# Mutating a helical minibinder against Cse2/CasB

The target is the bacterial type I-E CRISPR-associated protein Cse2/CasB: MNLQTFAPHVSAGQSLRDWWLGLAQDRGARAELRRAKSAGDAVLFPVSIDLITRLKATPVRDHGGWIERIPLIAGLAAHLDPHAEQAVLHDTTTLPERMARSKGDRPVVSQLRFRRLLRTPRAELYRPMIRILALLDHQANLYELAESMFWWGPNIQKQWAFAYFPKLPKTA

The starting binder has 74 residues: MKRRRDDDDDSRERFRRFEEYFNEQFLRLLDEHLDDDDDAEFRKKFFKFQEKFYKEFKKLLKELAKREEEEEEE

Here is the predicted structure of the unmutated complex.
Amino acid sequence: MNLQTFAPHVSAGQSLRDWWLGLAQDRGARAELRRAKSAGDAVLFPVSIDLITRLKATPVRDHGGWIERIPLIAGLAAHLDPHAEQAVLHDTTTLPERMARSKGDRPVVSQLRFRRLLRTPRAELYRPMIRILALLDHQANLYELAESMFWWGPNIQKQWAFAYFPKLPKTA
Amino acid sequence: MKRRRDDDDDSRERFRRFEEYFNEQFLRLLDEHLDDDDDAEFRKKFFKFQEKFYKEFKKLLKELAKREEEEEEE
């Protein structure tokens, strides 16, 4: 997956990383945000507003409707393992690649669940994605997560399929 | 300068139409199999879709490269 908007070397990626590191060190704020039941619920938390404020100073603000997309990113990022900095900030293995990894003779995320996830509109992604992150032991790349959720749509969904299906275990 | 901008806009439009077409075909494939639990059948159809995507993408890139050569010769 090619990262552009939230790539680790651009201002938005750096702001996202700094924000997440602060959240990882603030157990109280992280616990509060993890209680959110939807992306709309997540926007009510000060740490979500902090992320919006930081991103307002970056080119992210130039995209129409950008503010509405940030609470989903913030809420899901609170479910990343705060002690897994290598997986979260450095490992470039993508979310669909992690979903396709073997657990026994089956992928971590089943093909049926994956196909249903791809047809889930952004407005309904919060709870399914929390369940996905749990299946991935709360380890996923922060920048790719943000990029995928911010741009969620047919192109991202197709790219996820291109990463997932070739990596599946060969056995039935 | 104006010629470069027009050529870039045409190439972007061709890529945009290519992506739109294959995005629509991909979503159609997903919708046809959304609740179907025959994973092997879907996987075969997806790889056939992916193969067609790459074949047409390579064809598009060759056509654009050929146009650039013809324009430089003029």
């Amino acid at each position: 997956m090619n990262l552009q908007t939230f790539a680790p070397h651009v201002s938005a990626g750096q702001s996202l990383r700094d924000w997440w590191l602060g959240l990882a060190q603030d157990r109280g704020a992280r616990a509060e945000l993890r209680r959110a039941k939807s992306a709309g619920d997540a926007v009510l938390f000060p740490v979500s507003i902090d992320l919006i404020t930081r991103l307002k100073a970056t080119p992210v603000r130039d995209h129409g409707g950008w503010i509405e997309r940030i609470p989903l990113i913030a809420g899901l990022a609170a479910h990343l393992d705060p002690h897994a900095e290598q997986a979260v900030l450095h490992d470039t293995t993508t979310l669909p690649e992690r979903m396709a990894r073997s657990k026994g003779d089956r992928p971590v995320v089943s093909q049926l669940r994956f196909r249903r996830l791809l047809r889930t509109p952004r407005a309904e992604l919060y709870r399914p994605m929390i369940r996905i992150l749990a299946l991935l032991d709360h380890q996923a790349n922060l920048y790719e997560l943000a990029e995928s959720m911010f741009w969620w749509g047919p192109n991202i969904q197709k790219q996820w399929a291109f990463a997932y299906f070739p990596k599946l275990p060969k056995t039935a | 300068m104006k010629r470069r901008r027009d050529d870039d806009d045409d190439s972007r439009e061709r890529f945009r139409r290519f992506e739109e077409y294959f995005n629509e075909q991909f979503l159609r494939l997903l919708d046809e199999h959304l609740d179907d639990d025959d994973d092997a059948e879907f996987r075969k159809k997806f790889f056939k879709f992916q193969e067609k995507f790459y074949k047409e993408f390579k064809k598009l890139l060759k056509e654009l490269a050929k146009r650039e050569e013809e324009e430089e010769e003029e």

The site has two main parts. One helical stretch of the target presents Q111, L112, R115, R116, L118 and R119. Another presents P154, N155, Q157, K158, Q159, A161, F162, F165 and P166, with L168 in the loop beyond. The binder meets them with two helices and a connecting loop. Throughout, residues numbered above 100 belong to the target and the others to the binder.

Every structure and effect on binding here is a computed estimate, presumably reasonable but never measured. Each round mutates the best design so far and is compared with it.

## Round 1: F49H/Q50R

In helix 2, F49 rests against the target's K158 and F162, and Q50 against F162. If F49H/Q50R is made, the binder is predicted to bind much worse. Both new residues reach F162, but H49 misses K158, and F26 leaves Q157. A more polar ring may cover this patch poorly, or arginine may be unwelcome near K158.

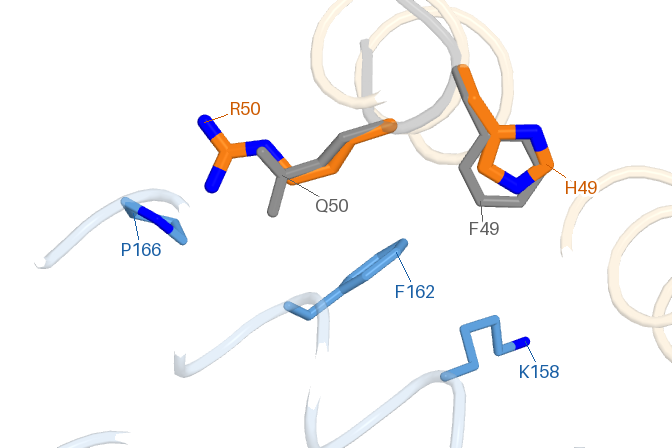
F49H/Q50R beside K158, F162 and P166, with old side chains gray, new ones orange and target residues blue. Dashes in these pictures mark polar contacts in a single prediction; a bond that most other predictions lack is treated as absent in the text.

## Round 2: E19N/L30Q

In helix 1, E19 grazes N155, while L30 nestles among R115, L118 and R119. Compared with the starting design, E19N/L30Q produces much looser predicted binding. N19 has no lasting contact, and Q30 only brushes its neighbors. Leucine probably suits the greasy surface formed by L118 and the arginine stems better than a polar amide does.

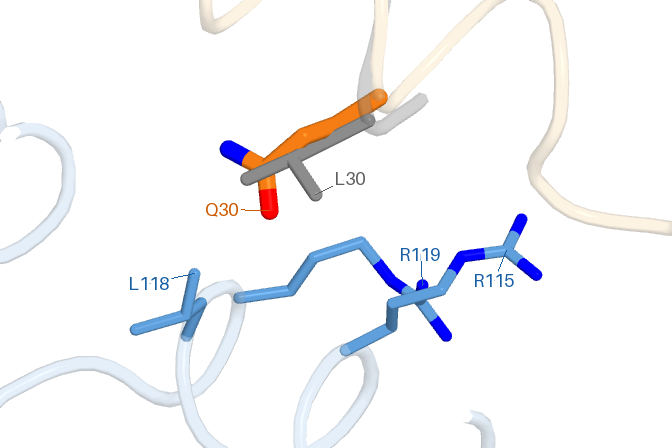
L30Q beside R115, L118 and R119.

## Round 3: L30M/D39F

L30 changes again, along with D39 in helix 2, which touches Q111 and forms a salt bridge with R115. After L30M/D39F, the binder shows a large predicted loss in affinity. M30 keeps leucine's partners, though F26 loses L118. F39 lies against Q111 and R115 but offers no negative charge, a plausible cause of the loss.

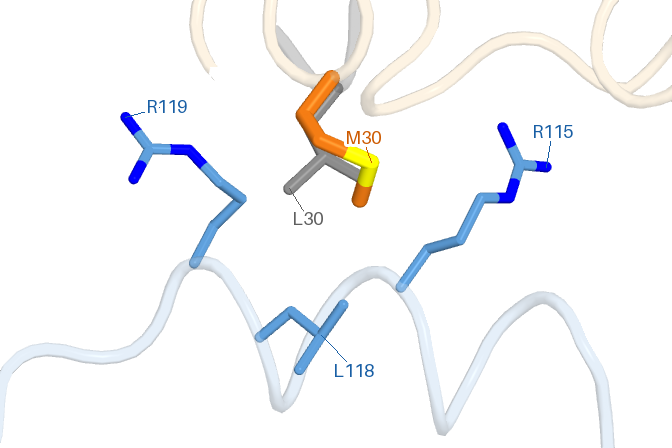
L30M beside R115, L118 and R119.

## Round 4: R43K/Y54K

In helix 2, R43 hydrogen-bonds to the backbone of F165 and touches L168; Y54 leans on F162. Where R43K/Y54K is made, predicted affinity is roughly preserved. K43 only skims the target and K54 has no stable contact, so the original interactions appear dispensable.

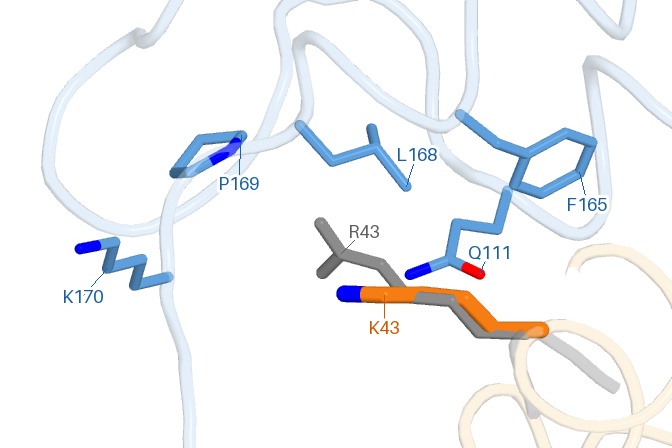
R43K beside Q111, F165 and L168.

## Round 5: H33F/D39E

H33, at the end of helix 1, brushes R115, the salt-bridge partner of D39. If H33F/D39E is made, the binder is expected to bind about equally well. F33 hydrogen-bonds to R115 through its backbone, and E39 keeps Q111 but loses the bridge. A nearby negative charge may suffice, or the new bond may compensate.

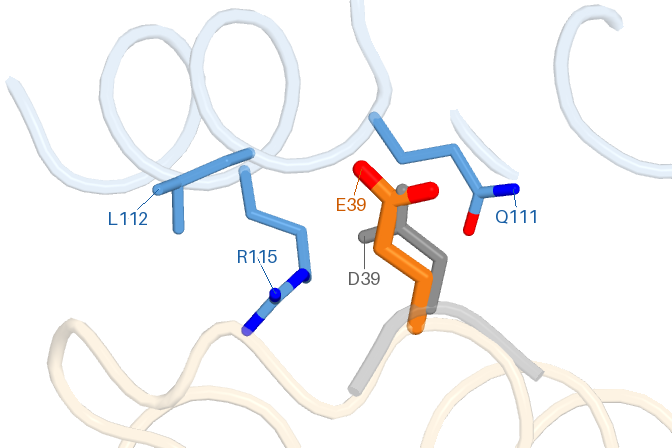
D39E beside Q111, L112 and R115.

## Round 6: F42I/R43K

F42, in helix 2, spans R115 and F165, next to R43 and its bond to F165. F42I/R43K produces far looser predicted binding. Both new residues make only glancing contacts, and F46 loses A161 and F162. Since R43K was tolerated in round 4, F42I is the likelier cause: isoleucine seems too short to span both parts of the site.

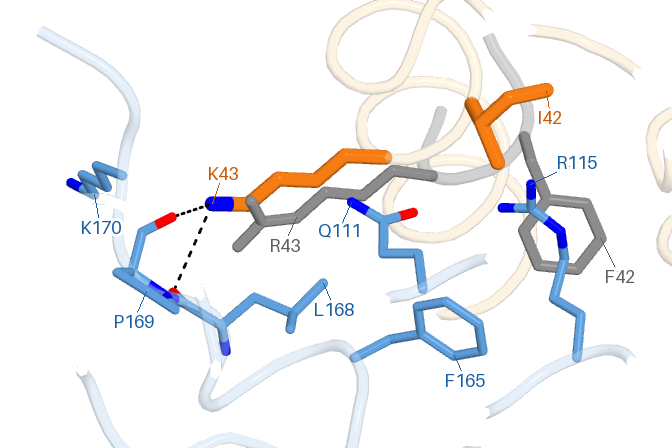
F42I/R43K beside Q111, R115, F165 and L168.

## Round 7: N23Q/F47L

N23, in helix 1, touches P154 and N155 and hydrogen-bonds to K158. F47, in helix 2, covers F165 and P166. After N23Q/F47L, the model shows a steep loss in affinity. Q23 keeps its neighbors but not the bond, L47 retains only P166, and F49 loses K158. Either the longer amide or the missing ring could be responsible.

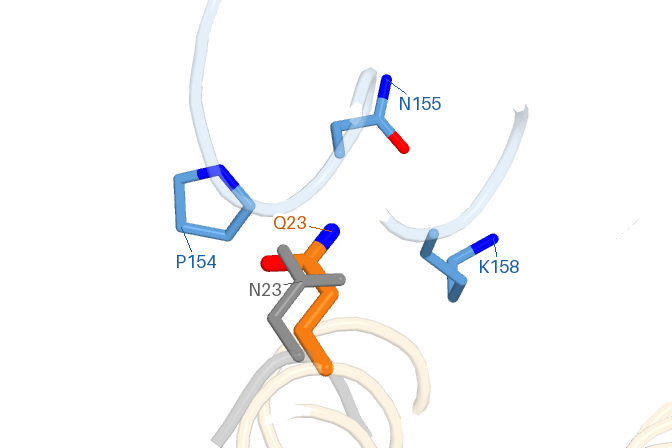
N23Q beside P154, N155 and K158.

## Round 8: R43S/F49Y

R43 contacts F165 and L168, and F49 contacts K158 and F162. With R43S/F49Y, computed affinity holds about level. S43 hydrogen-bonds to Q111, Y49 keeps only F162, and N23 gains a bond to N155. Losing the contact between position 49 and K158 is therefore unlikely to explain round 1 by itself.

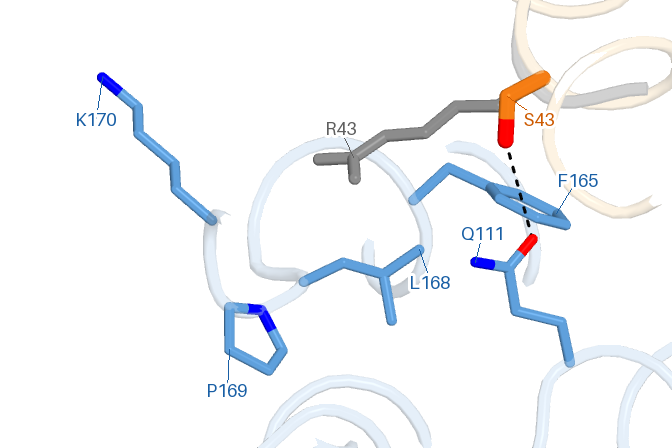
R43S beside Q111, F165 and L168.

## Round 9: D39Y/F49V

D39 pairs with R115, while F49 lies across K158 and F162. If D39Y/F49V is made, the binder is predicted to bind far worse. The model cannot place it reliably, so there are no new contacts to interpret. Removing an acid and an aromatic ring may weaken both parts of the interface.

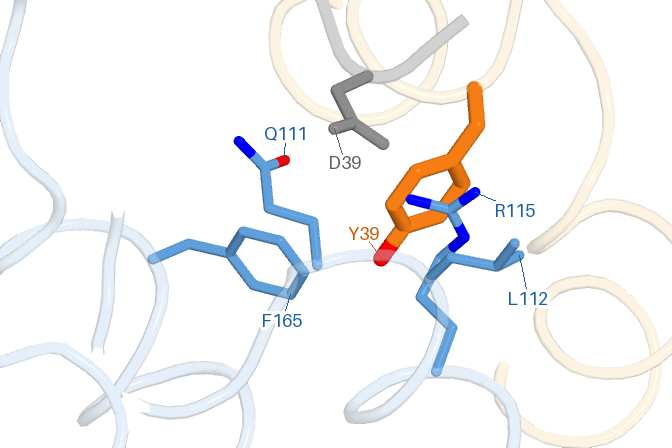
D39Y, overlaid on the earlier design's pose, beside Q111, R115 and F165.

## Round 10: L30A/D39N

L30 and D39 both contact R115, one through its hydrocarbon and the other through charge. L30A/D39N produces much looser predicted binding, and the binder's placement becomes uncertain. Alanine probably leaves a gap by L118, while asparagine preserves aspartate's shape without its charge.

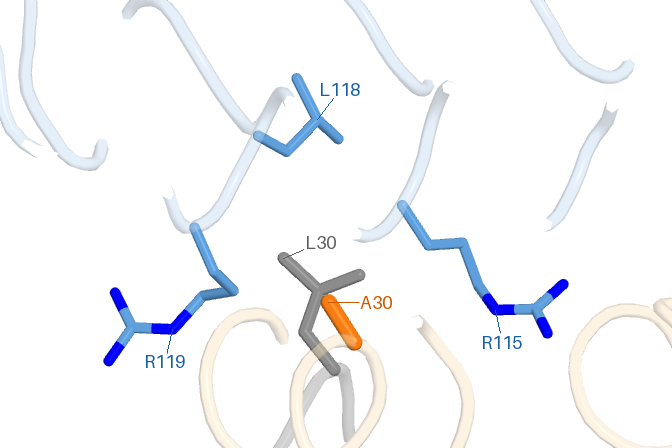
L30A, overlaid on the earlier design's pose, beside R115, L118 and R119.

## Round 11: F42E/Q50V

F42 sits against R115 and F165, and Q50 against F162. After F42E/Q50V, the binder shows a large predicted loss in affinity and no dependable docking position. Glutamate might seem a good partner for R115, but it probably cannot replace a ring against F165. Valine, a poor helix former, may also contribute.

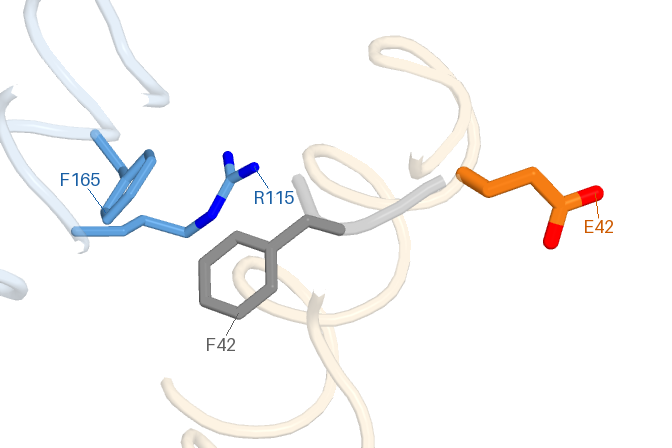
F42E, overlaid on the earlier design's pose, beside R115 and F165.

## Round 12: D36W/R43W

The loop residue D36 bonds to R115 through its backbone, and R43 bonds to the backbone of F165. Where D36W/R43W is made, predicted affinity drops sharply. Both hydrogen bonds survive, and W43 rests on F165 instead of L168, so the contacts do not explain the drop. Added bulk or the lost loop charge may matter.

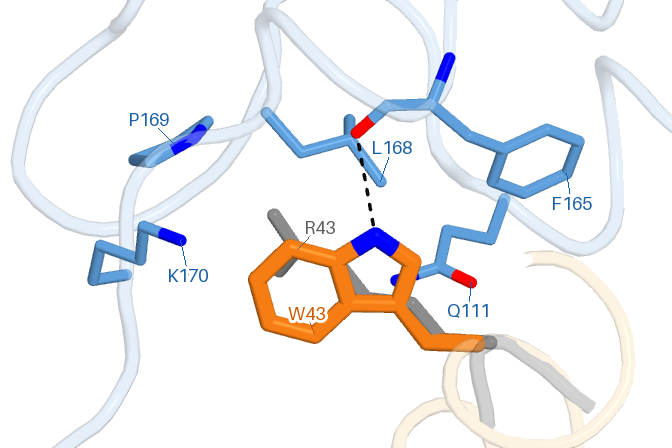
R43W beside Q111, F165 and L168.

## Round 13: F26V/F46Y

F26, in helix 1, reaches L118, Q157, K158 and A161. F46, in helix 2, meets A161, F162 and F165. If F26V/F46Y is made, the binder is expected to bind much worse. No trustworthy complex emerges. Valine may leave a central hollow, and tyrosine may push a hydroxyl into nonpolar surroundings.

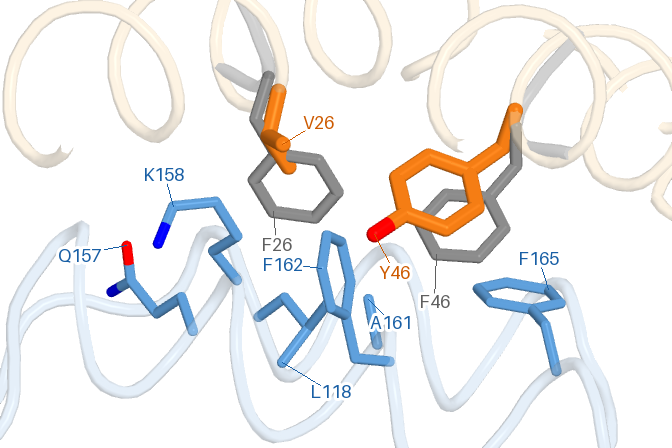
F26V/F46Y, overlaid on the earlier design's pose, beside L118, K158, A161, F162 and F165.

## Round 14: N23D/F53Y

N23 hydrogen-bonds to K158, and F53, in helix 2, touches F162. N23D/F53Y produces tighter predicted binding and becomes the best design so far. D23 forms a salt bridge with K158 and a hydrogen bond with N155, and E19 now does the same. Y53 stays on F162. The new charge pairing is the likelier explanation, although neither mutation is tested alone.

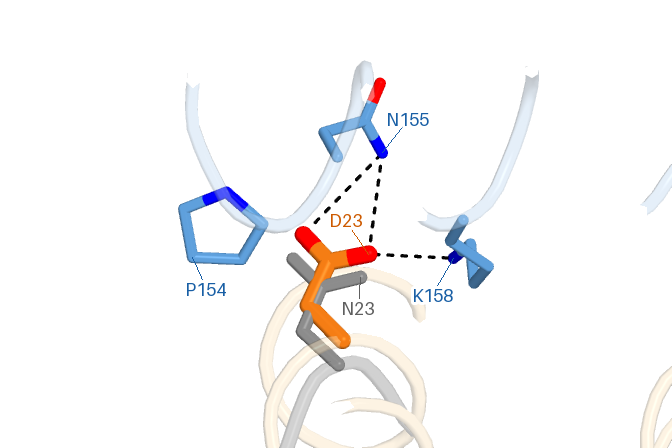
N23D beside P154, N155 and K158.

## Round 15: F26V/Q50L

With N23D/F53Y carried forward, F26 still reaches from L118 to A161, and Q50 touches F162. After F26V/Q50L, the binder shows a predicted loss in affinity. L50 keeps F162, but V26 retains only K158. Nearby contacts rearrange, with F22 gaining K158 and F47 losing F165. As in round 13, valine is probably too small.

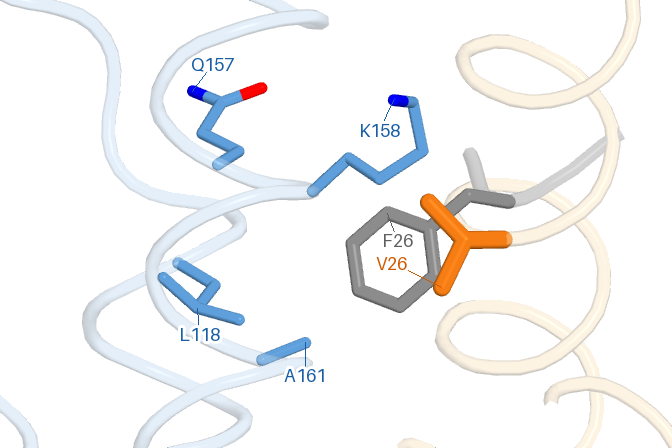
F26V beside L118, Q157, K158 and A161.

## Round 16: L30M/L34G

L30 lies among R115, L118 and R119, and the loop residue L34 touches R119. Where L30M/L34G is made, modelled affinity is about unchanged, and the mutations are not kept. M30 preserves its contacts. Backbone bonds to R115 shift from H33 and D36 to G34 and D37, while D35 pairs with R119. The loop appears adaptable, and methionine's acceptance here points to D39F as the problem in round 3.

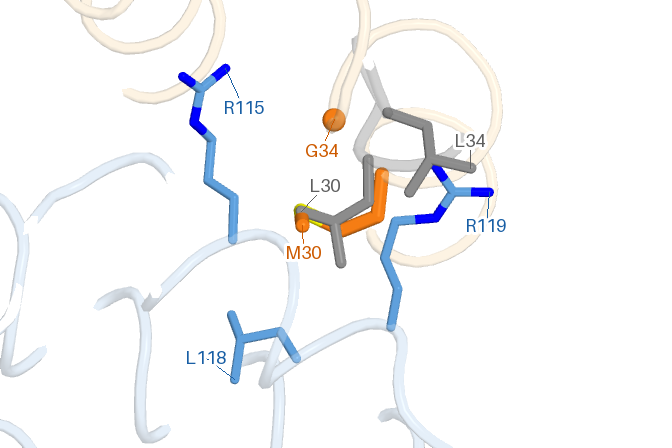
L30M/L34G beside R115, L118 and R119.

## Round 17: E19R/F47Y

E19 now engages N155 and K158, while F47 covers F165 and P166. If E19R/F47Y is made, the binder is predicted to bind worse. R19 merely grazes N155, and D23 loses its bond to that residue. Y47 gains a hydrogen bond to the backbone of F165 but gives up P166. Reversing the charge beside K158 is a likely cost, though tyrosine may share the blame.

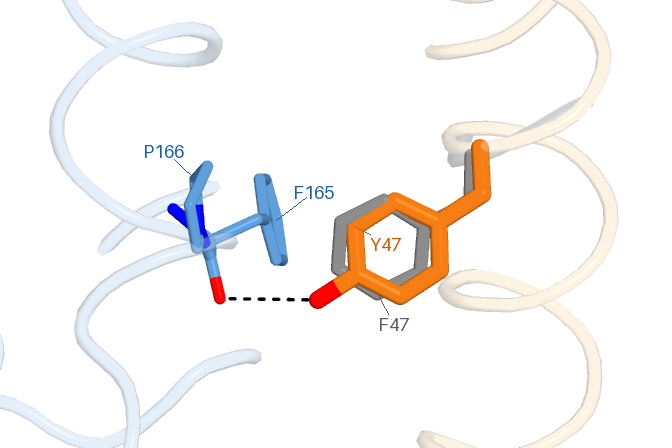
F47Y beside F165 and P166.

## Round 18: R43L/F46L

R43 contacts F165 and L168, and F46 meets A161, F162 and F165. R43L/F46L produces tighter predicted binding than the best design so far and replaces it. Both leucines rest against F165, with L46 also keeping A161. L34 gains contacts with R115 and R116, while Y54 leaves F162. The leucines may fit more snugly around F165, but their contributions cannot be separated.

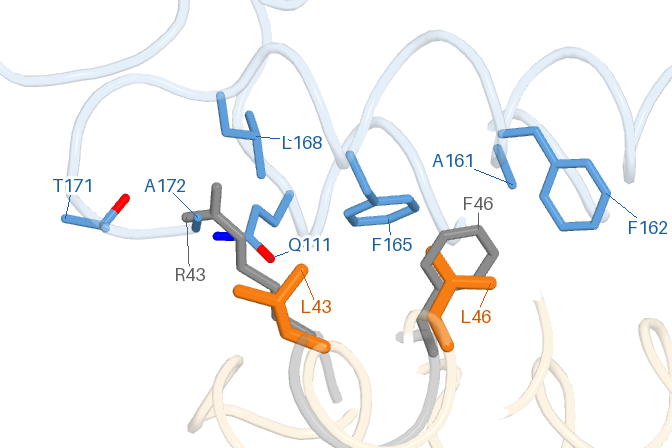
R43L/F46L beside A161, F162, F165 and L168.

## The final design

The best design overall carries N23D/R43L/F46L/F53Y: MKRRRDDDDDSRERFRRFEEYFDEQFLRLLDEHLDDDDDAEFLKKLFKFQEKYYKEFKKLLKELAKREEEEEEE

Its interface is modelled with confidence, and it is predicted to bind far better than the starting design.

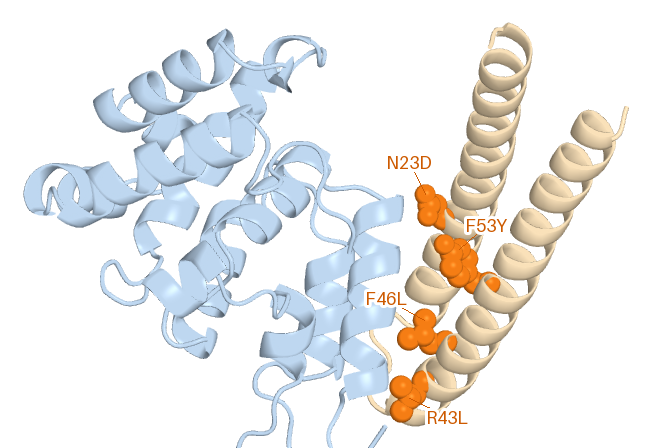
The final complex, with the target pale blue, the binder pale orange and the side chains that differ from the start as orange spheres.

## What this target wants from a binder

The predictions favor a nonpolar center flanked by acids. In the center, they favor phenylalanine at binder positions 26, 42 and 47, leucine or methionine at 30, and leucines at 43 and 46. These cover the target's L118, A161, F165, P166 and the stem of R115. Aromatic rings at 49 and 53, alongside Q50, suit F162.

On one flank, E19 and D23 complement the target's K158 and N155. On the other, D31, D35 and an acid at 39 face R119, R116 and R115. Positions 33, 34, 43 and 54 tolerate some variety.

The predictions argue against small or polar replacements at 26, 30 and 42, removing the charge at 39, placing a positive charge near K158, and introducing tryptophans at 36 and 43 together. Because every mutation comes with a partner, each single-position preference remains an inference.